# Minibinder recognition of a DUF995 protein

The target was a DUF995 domain-containing protein from Rhodobacterales, possibly a single domain of it, and the binder was a helical minibinder of 64 residues.

Target sequence: MFASPSQIVPALALGLCLGFSGAVKATDTERFDSYTQGRTIHFDWEGQPYGAERYLPGQRVIWSFLDGRCIEGEWYMQAGDICFIYEDRPDAQCWSYQIDGTGLSVTIERDTGPALTLTEQKRPRDEMVCLGPEVGV

Starting binder: QDTFDYIEEILDREGIEDFDELDREKQRVYDEALASGASESNRRAGAELFRKLGERILEERRRR

Computed backbone of the complex, before any changes:
Amino acid sequence: MFASPSQIVPALALGLCLGFSGAVKATDTERFDSYTQGRTIHFDWEGQPYGAERYLPGQRVIWSFLDGRCIEGEWYMQAGDICFIYEDRPDAQCWSYQIDGTGLSVTIERDTGPALTLTEQKRPRDEMVCLGPEVGV
Amino acid sequence: QDTFDYIEEILDREGIEDFDELDREKQRVYDEALASGASESNRRAGAELFRKLGERILEERRRR
């Protein structure tokens, strides 16, 4: 259904860009947030535990390396990818993603070696994702 | 998060260049997680991840 563009355009360039704007990227952000909000998602790499991400309000995250270290970060959508920026790294890490009946999967190209694909672990998990006092204390 | 970069930094910092050194560092990872109160399951998963990513990195370096 098309909404009529603004009729006030001559004096104000308003409304004319909204005729087909109903399906903007907000859908991807809303979809990802709806799936992840309030959860801790454990990721596998090649069938083995790789790390875990806790999703908090405001698109904030906590990542566990499974060796006792955790770091805080944020996620946001960019050009259809899910990007993460963490407090100890200056650059965002942007992943393609897919959510379907098997769960969430994400893929990032590596400078060296094959692309890195992580898949959501569906098996029971421990209650904690951080392994003590960021031991790398 | 790209844990390959994280593990590679550890390997460089500790001067780890072969699988025997990697195995000794894996044990330290396990022991530190234990001291921090990590569950048995988490300690094993973290140590195994360290070993497997470390082995992959060392193998890639040898082919360069």

The target site combined aromatic strand residues, including W45, Y50, W63 and Y86, with loops bearing nonpolar F65 and L66 and charged D67, R69, R89 and R110. The starting binder met it mainly with its N-terminus and helices 1 and 3.

All structures and effects on binding were computed judgments from a structure prediction model, not measurements. Each round was compared with the baseline, the best design up to that point.

## 1. E60I

In binder helix 3, E60 formed a salt bridge with target R110. E60I was predicted to be very harmful, and no reliable pose emerged. Placing a nonpolar branch beside arginine may have been costly, but without a pose the cause remained uncertain.

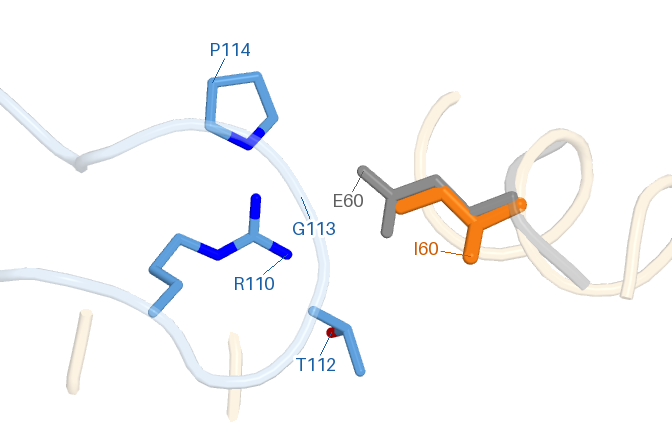
E60I overlaid on the baseline pose near target R110 and P114, with the old side chain gray, the new one orange and target residues blue. Dashes in these pictures mark polar contacts in a single prediction; the text counts only contacts that most of the models share.

## 2. Y6K+N42F

Binder Y6, in helix 1, lay against target F65 and R69 and hydrogen-bonded to D67, while N42 in helix 3 grazed target L66 and D126. Y6K+N42F was expected to reduce affinity sharply. The binder could not be placed with confidence. Lysine may have been repelled by the nearby arginine, though either mutation could have been responsible.

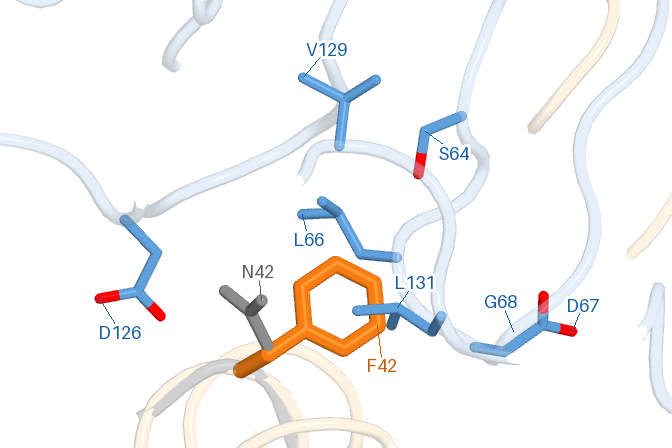
N42F superimposed on the baseline pose, near target L66, D67 and D126.

## 3. S36R

S36R lengthened a helix 2 serine that only brushed target L131. The mutation was predicted to be helpful and entered the baseline. The arginine rested on target G68 and R69, despite the latter's like charge. Binder D5 also gained a salt bridge to target R89, binder A33 met target D67, and binder N42 hydrogen-bonded to target R125. The broader interface probably outweighed the repulsion.

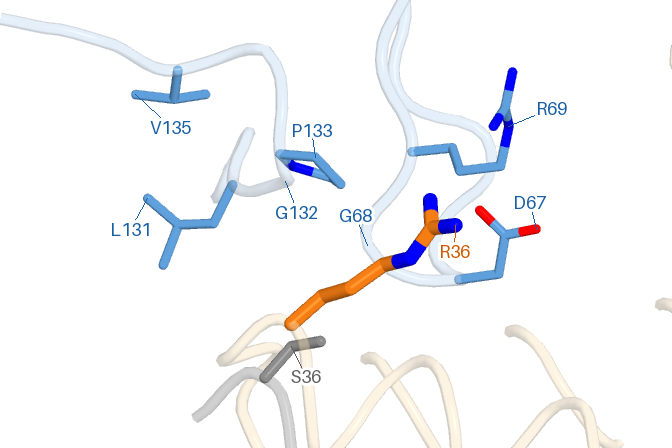
S36R beside target D67, G68, R69 and L131.

## 4. L53K

L53, in binder helix 3, leaned on target W45. Lower affinity was expected for L53K. Lysine kept that contact and added packing and a hydrogen bond with target Y50, but contacts shifted elsewhere, with binder F4 leaving target L116. Burying a charge between aromatic rings may have cost more than the hydrogen bond repaid.

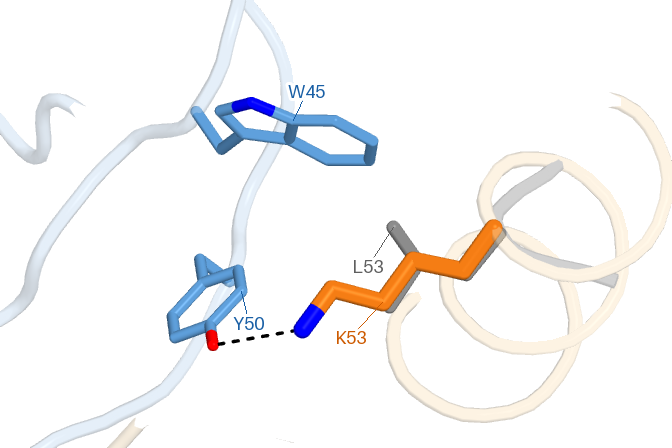
L53K with target W45 and Y50.

## 5. R43K

R43K preserved the charge of a helix 3 residue in marginal contact with target L66. It was predicted to be strongly harmful. Lysine touched L66 just as lightly, while binder R36 moved from target R69 to L131 and binder N42 lost its bond to target R125. The local contacts did not explain so large an effect.

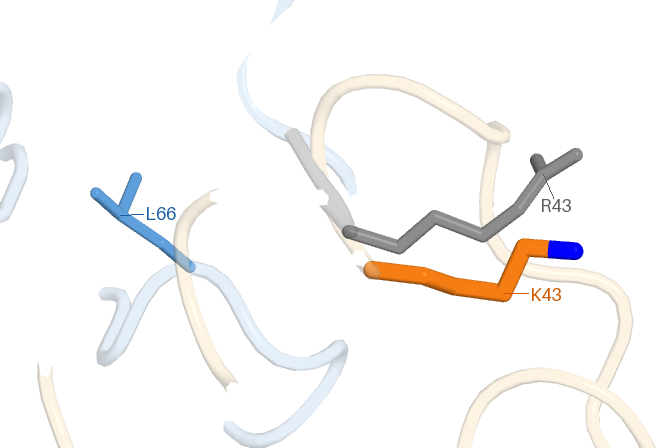
R43K next to target L66.

## 6. F4Q+Y6H

In binder helix 1, F4 nestled among target W45, R110 and L116, and Y6 contacted target F65, D67 and R69. Together, F4Q+Y6H was expected to reduce affinity. Glutamine made only a hydrogen bond to R110, while histidine kept the F65 packing and the D67 hydrogen bond. Diminished aromatic packing was a plausible cause, although the two effects were not separated.

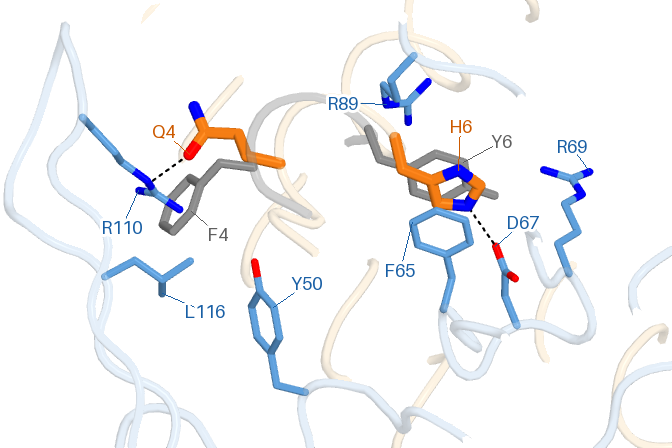
F4Q+Y6H among target F65, D67, R110 and L116.

## 7. L53M

L53M put an unbranched side chain where binder leucine met target W45. This mutation was expected to enhance affinity and was carried forward with S36R. Methionine reached both W45 and Y50 of the target, and binder R36 gained a salt bridge to target D67. Lysine had reached the same rings, suggesting that the position suited flexible length without charge.

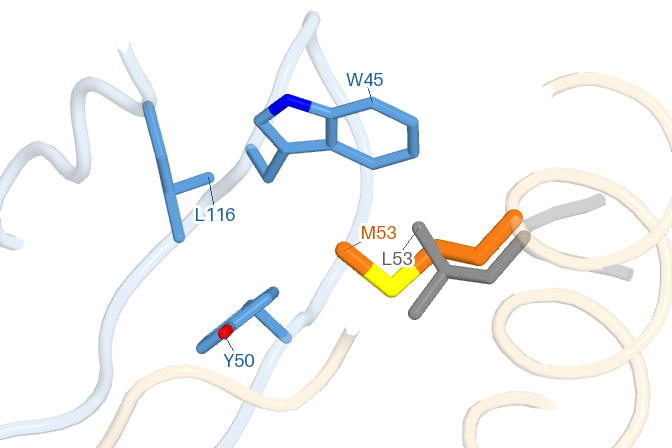
L53M with target W45, Y50 and L116.

## 8. R43A

Binder R43 still only skimmed target L66. Truncation by R43A was predicted to be harmless, with no clear gain, so the baseline stood. Alanine retained the faint contact. Arginine therefore seemed dispensable in this baseline, which left the result for lysine unexplained.

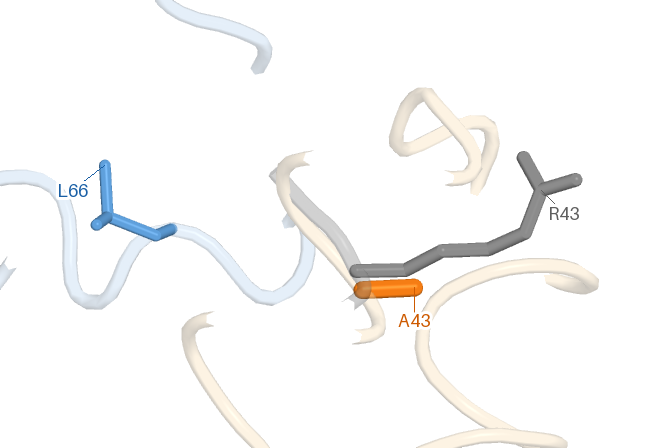
R43A next to target L66.

## 9. Q1E+F4Y

The binder's N-terminal Q1 lay against target W63, F65 and Y86 and hydrogen-bonded to Y50 and Q93; its F4 contacted target W45, R110 and L116. Q1E+F4Y was predicted to be harmful. Glutamate kept the glutamine's contacts and gained a salt bridge to target R89, but approached the like-charged D88. Tyrosine retained only R110. Charge repulsion, a hydroxyl ill suited to nonpolar surroundings, or both may have been responsible.

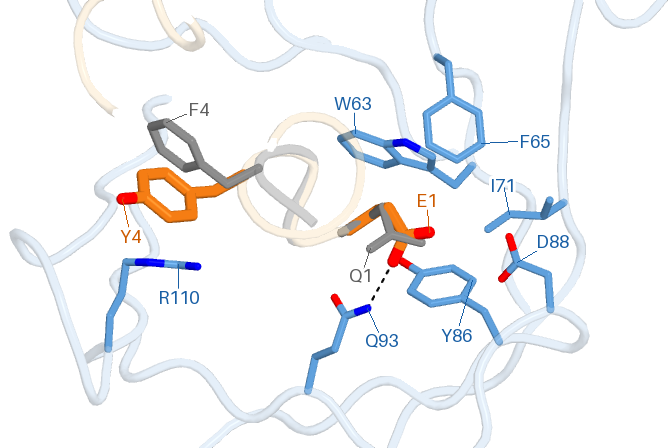
Q1E+F4Y near target W63, F65, Y86, D88 and R110.

## 10. F4D+A45N

F4D+A45N replaced the binder ring lying on target W45, R110 and L116, along with a helix 3 alanine touching target P49. Affinity was expected to fall. Asparagine preserved the P49 contact, whereas aspartate traded the ring's packing for a salt bridge to R110. The charge pair probably could not replace that nonpolar surface, though F4D was not tested alone.

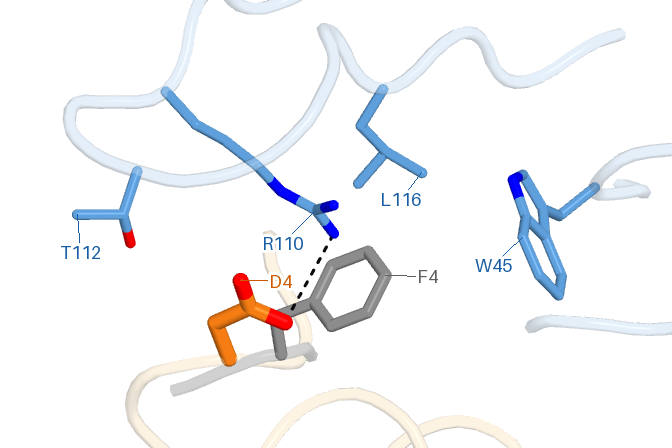
F4D with target W45, R110 and L116.

## 11. G46A+E60Q

In binder helix 3, G46 had no consistent target contact, and E60 paired with target R110. G46A+E60Q was predicted to be helpful, and both mutations joined the baseline. Alanine settled against target L66 and D67, glutamine lightly touched target G113 and P114, and binder D2 and D5 took over pairing with R110. The added methyl may have filled a gap and steadied the helix, while glutamine, unlike isoleucine, kept position 60 polar. Neither mutation could be credited alone.

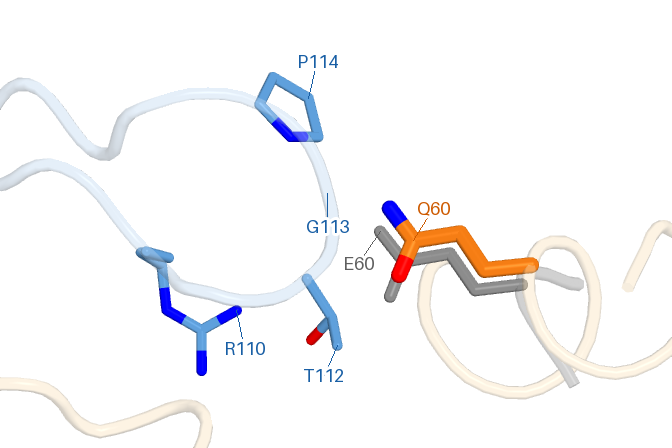
E60Q near target R110, G113 and P114.

## 12. A35S

A35, in binder helix 2, made glancing contact with target V135. A steep drop in affinity was expected from A35S, which yielded no dependable pose. So slight a contact offered little explanation, although serine's weaker preference for helices might have unsettled this segment.

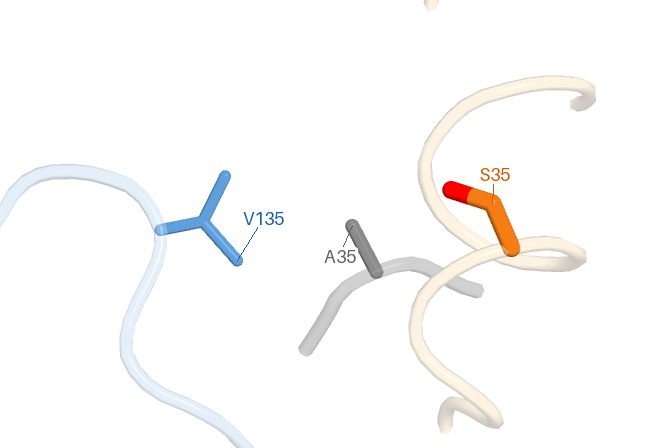
A35S overlaid on the baseline pose beside target V135.

## 13. R36L

Binder R36 held target D67 through a salt bridge and a hydrogen bond to its backbone, and lay along G68 and R69. R36L was predicted to be severely harmful. The binder adopted a different pose, with leucine against target V129. Leucine could form neither polar bond, suggesting that arginine had helped fix the binder's orientation.

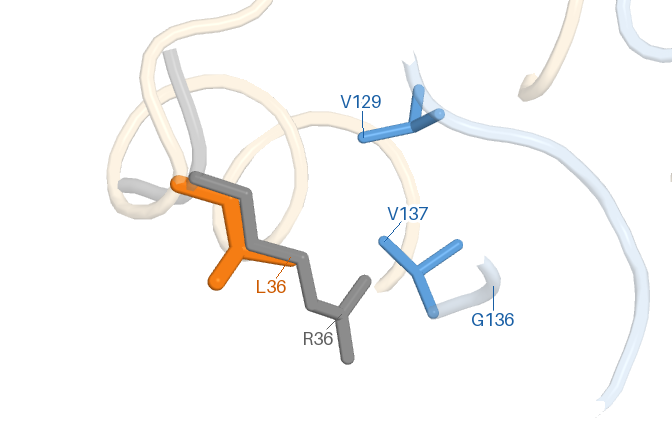
R36L near target V129, G136 and V137, with the baseline binder superimposed on the new pose.

## 14. Q1F

Q1F introduced a ring where binder glutamine met target W63, F65 and Y86 and bonded to Q93. Predicted affinity was essentially unchanged, and the baseline kept Q1. Phenylalanine preserved the aromatic contacts and the backbone bond to target Y50, added I71 and R89, and lost the Q93 bond. Extra packing apparently balanced that loss.

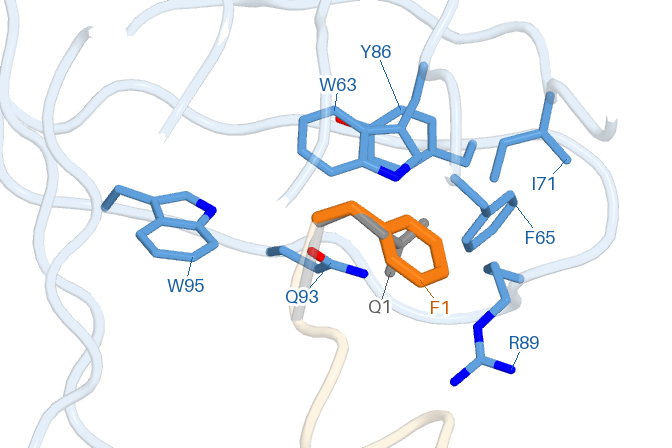
Q1F among target W63, F65, I71, Y86 and R89.

## 15. S41K

Binder S41, in helix 3, sat at the fringe of target R125 and D126. S41K was expected to reduce affinity. Lysine pressed against D126 without forming a salt bridge, and binder Q1 lost contacts with target Y50, F65 and Y86. Added bulk at one edge may have loosened the interface elsewhere.

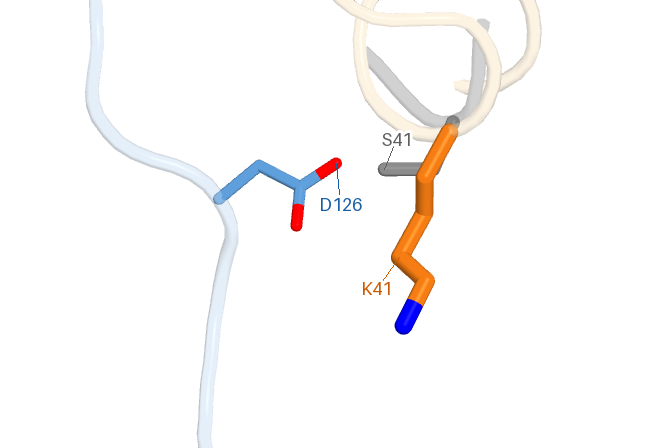
S41K beside target D126.

## 16. Y6R+N42Q

Binder Y6 now rested on target F65 and R89 and hydrogen-bonded to D88 and R89. Binder N42 touched target L66 and bonded to R125 and the E127 backbone. Y6R+N42Q was predicted to be highly harmful, leaving no trustworthy pose. A positive charge near R89 or an overlong amide at position 42 could have disrupted these contacts.

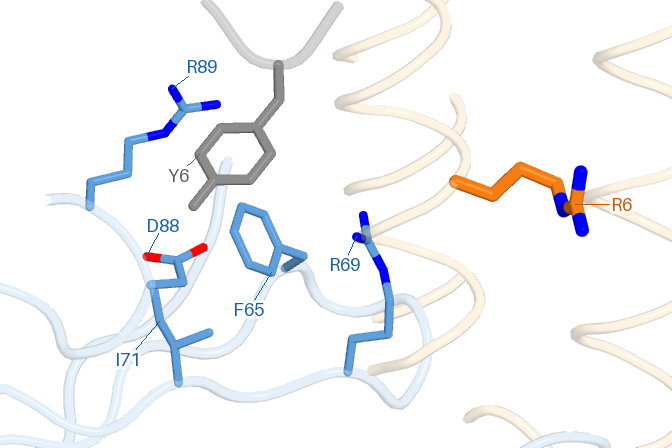
Y6R overlaid on the baseline pose near target F65, D88 and R89.

## What the target wanted from a binder

The best design came from round 11 and carried S36R+G46A+L53M+E60Q. It was predicted to bind far better than the start.

Final binder: QDTFDYIEEILDREGIEDFDELDREKQRVYDEALARGASESNRRAAAELFRKMGERILEQRRRR

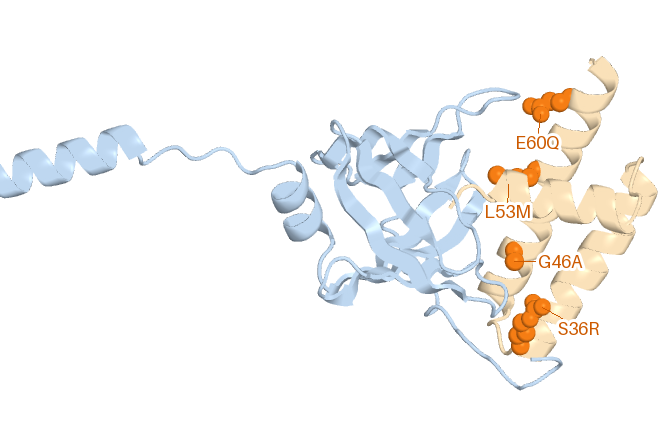
The final complex, with the target pale blue, the binder pale orange and side chains differing from the start as orange spheres.

The predictions favored covering the target's aromatic surface with uncharged side chains: phenylalanine at binder position 4, tyrosine at 6 and methionine at 53, supported by L49. Position 1 accepted glutamine or phenylalanine. Around this core, the preferred design held target D67 with arginine at 36, target R125 with asparagine at 42, and target R110 with aspartates at 2 and 5. Alanine at 46 and glutamine at 60 were favored as a pair.

The predictions disfavored leucine at binder position 36, isoleucine at 60, serine at 35, and lysine at 41, 43 or 53, although 43 tolerated alanine. More polar replacements at 4 and positive charges at 6 also appeared best avoided, with the caution that this evidence came only from paired mutations.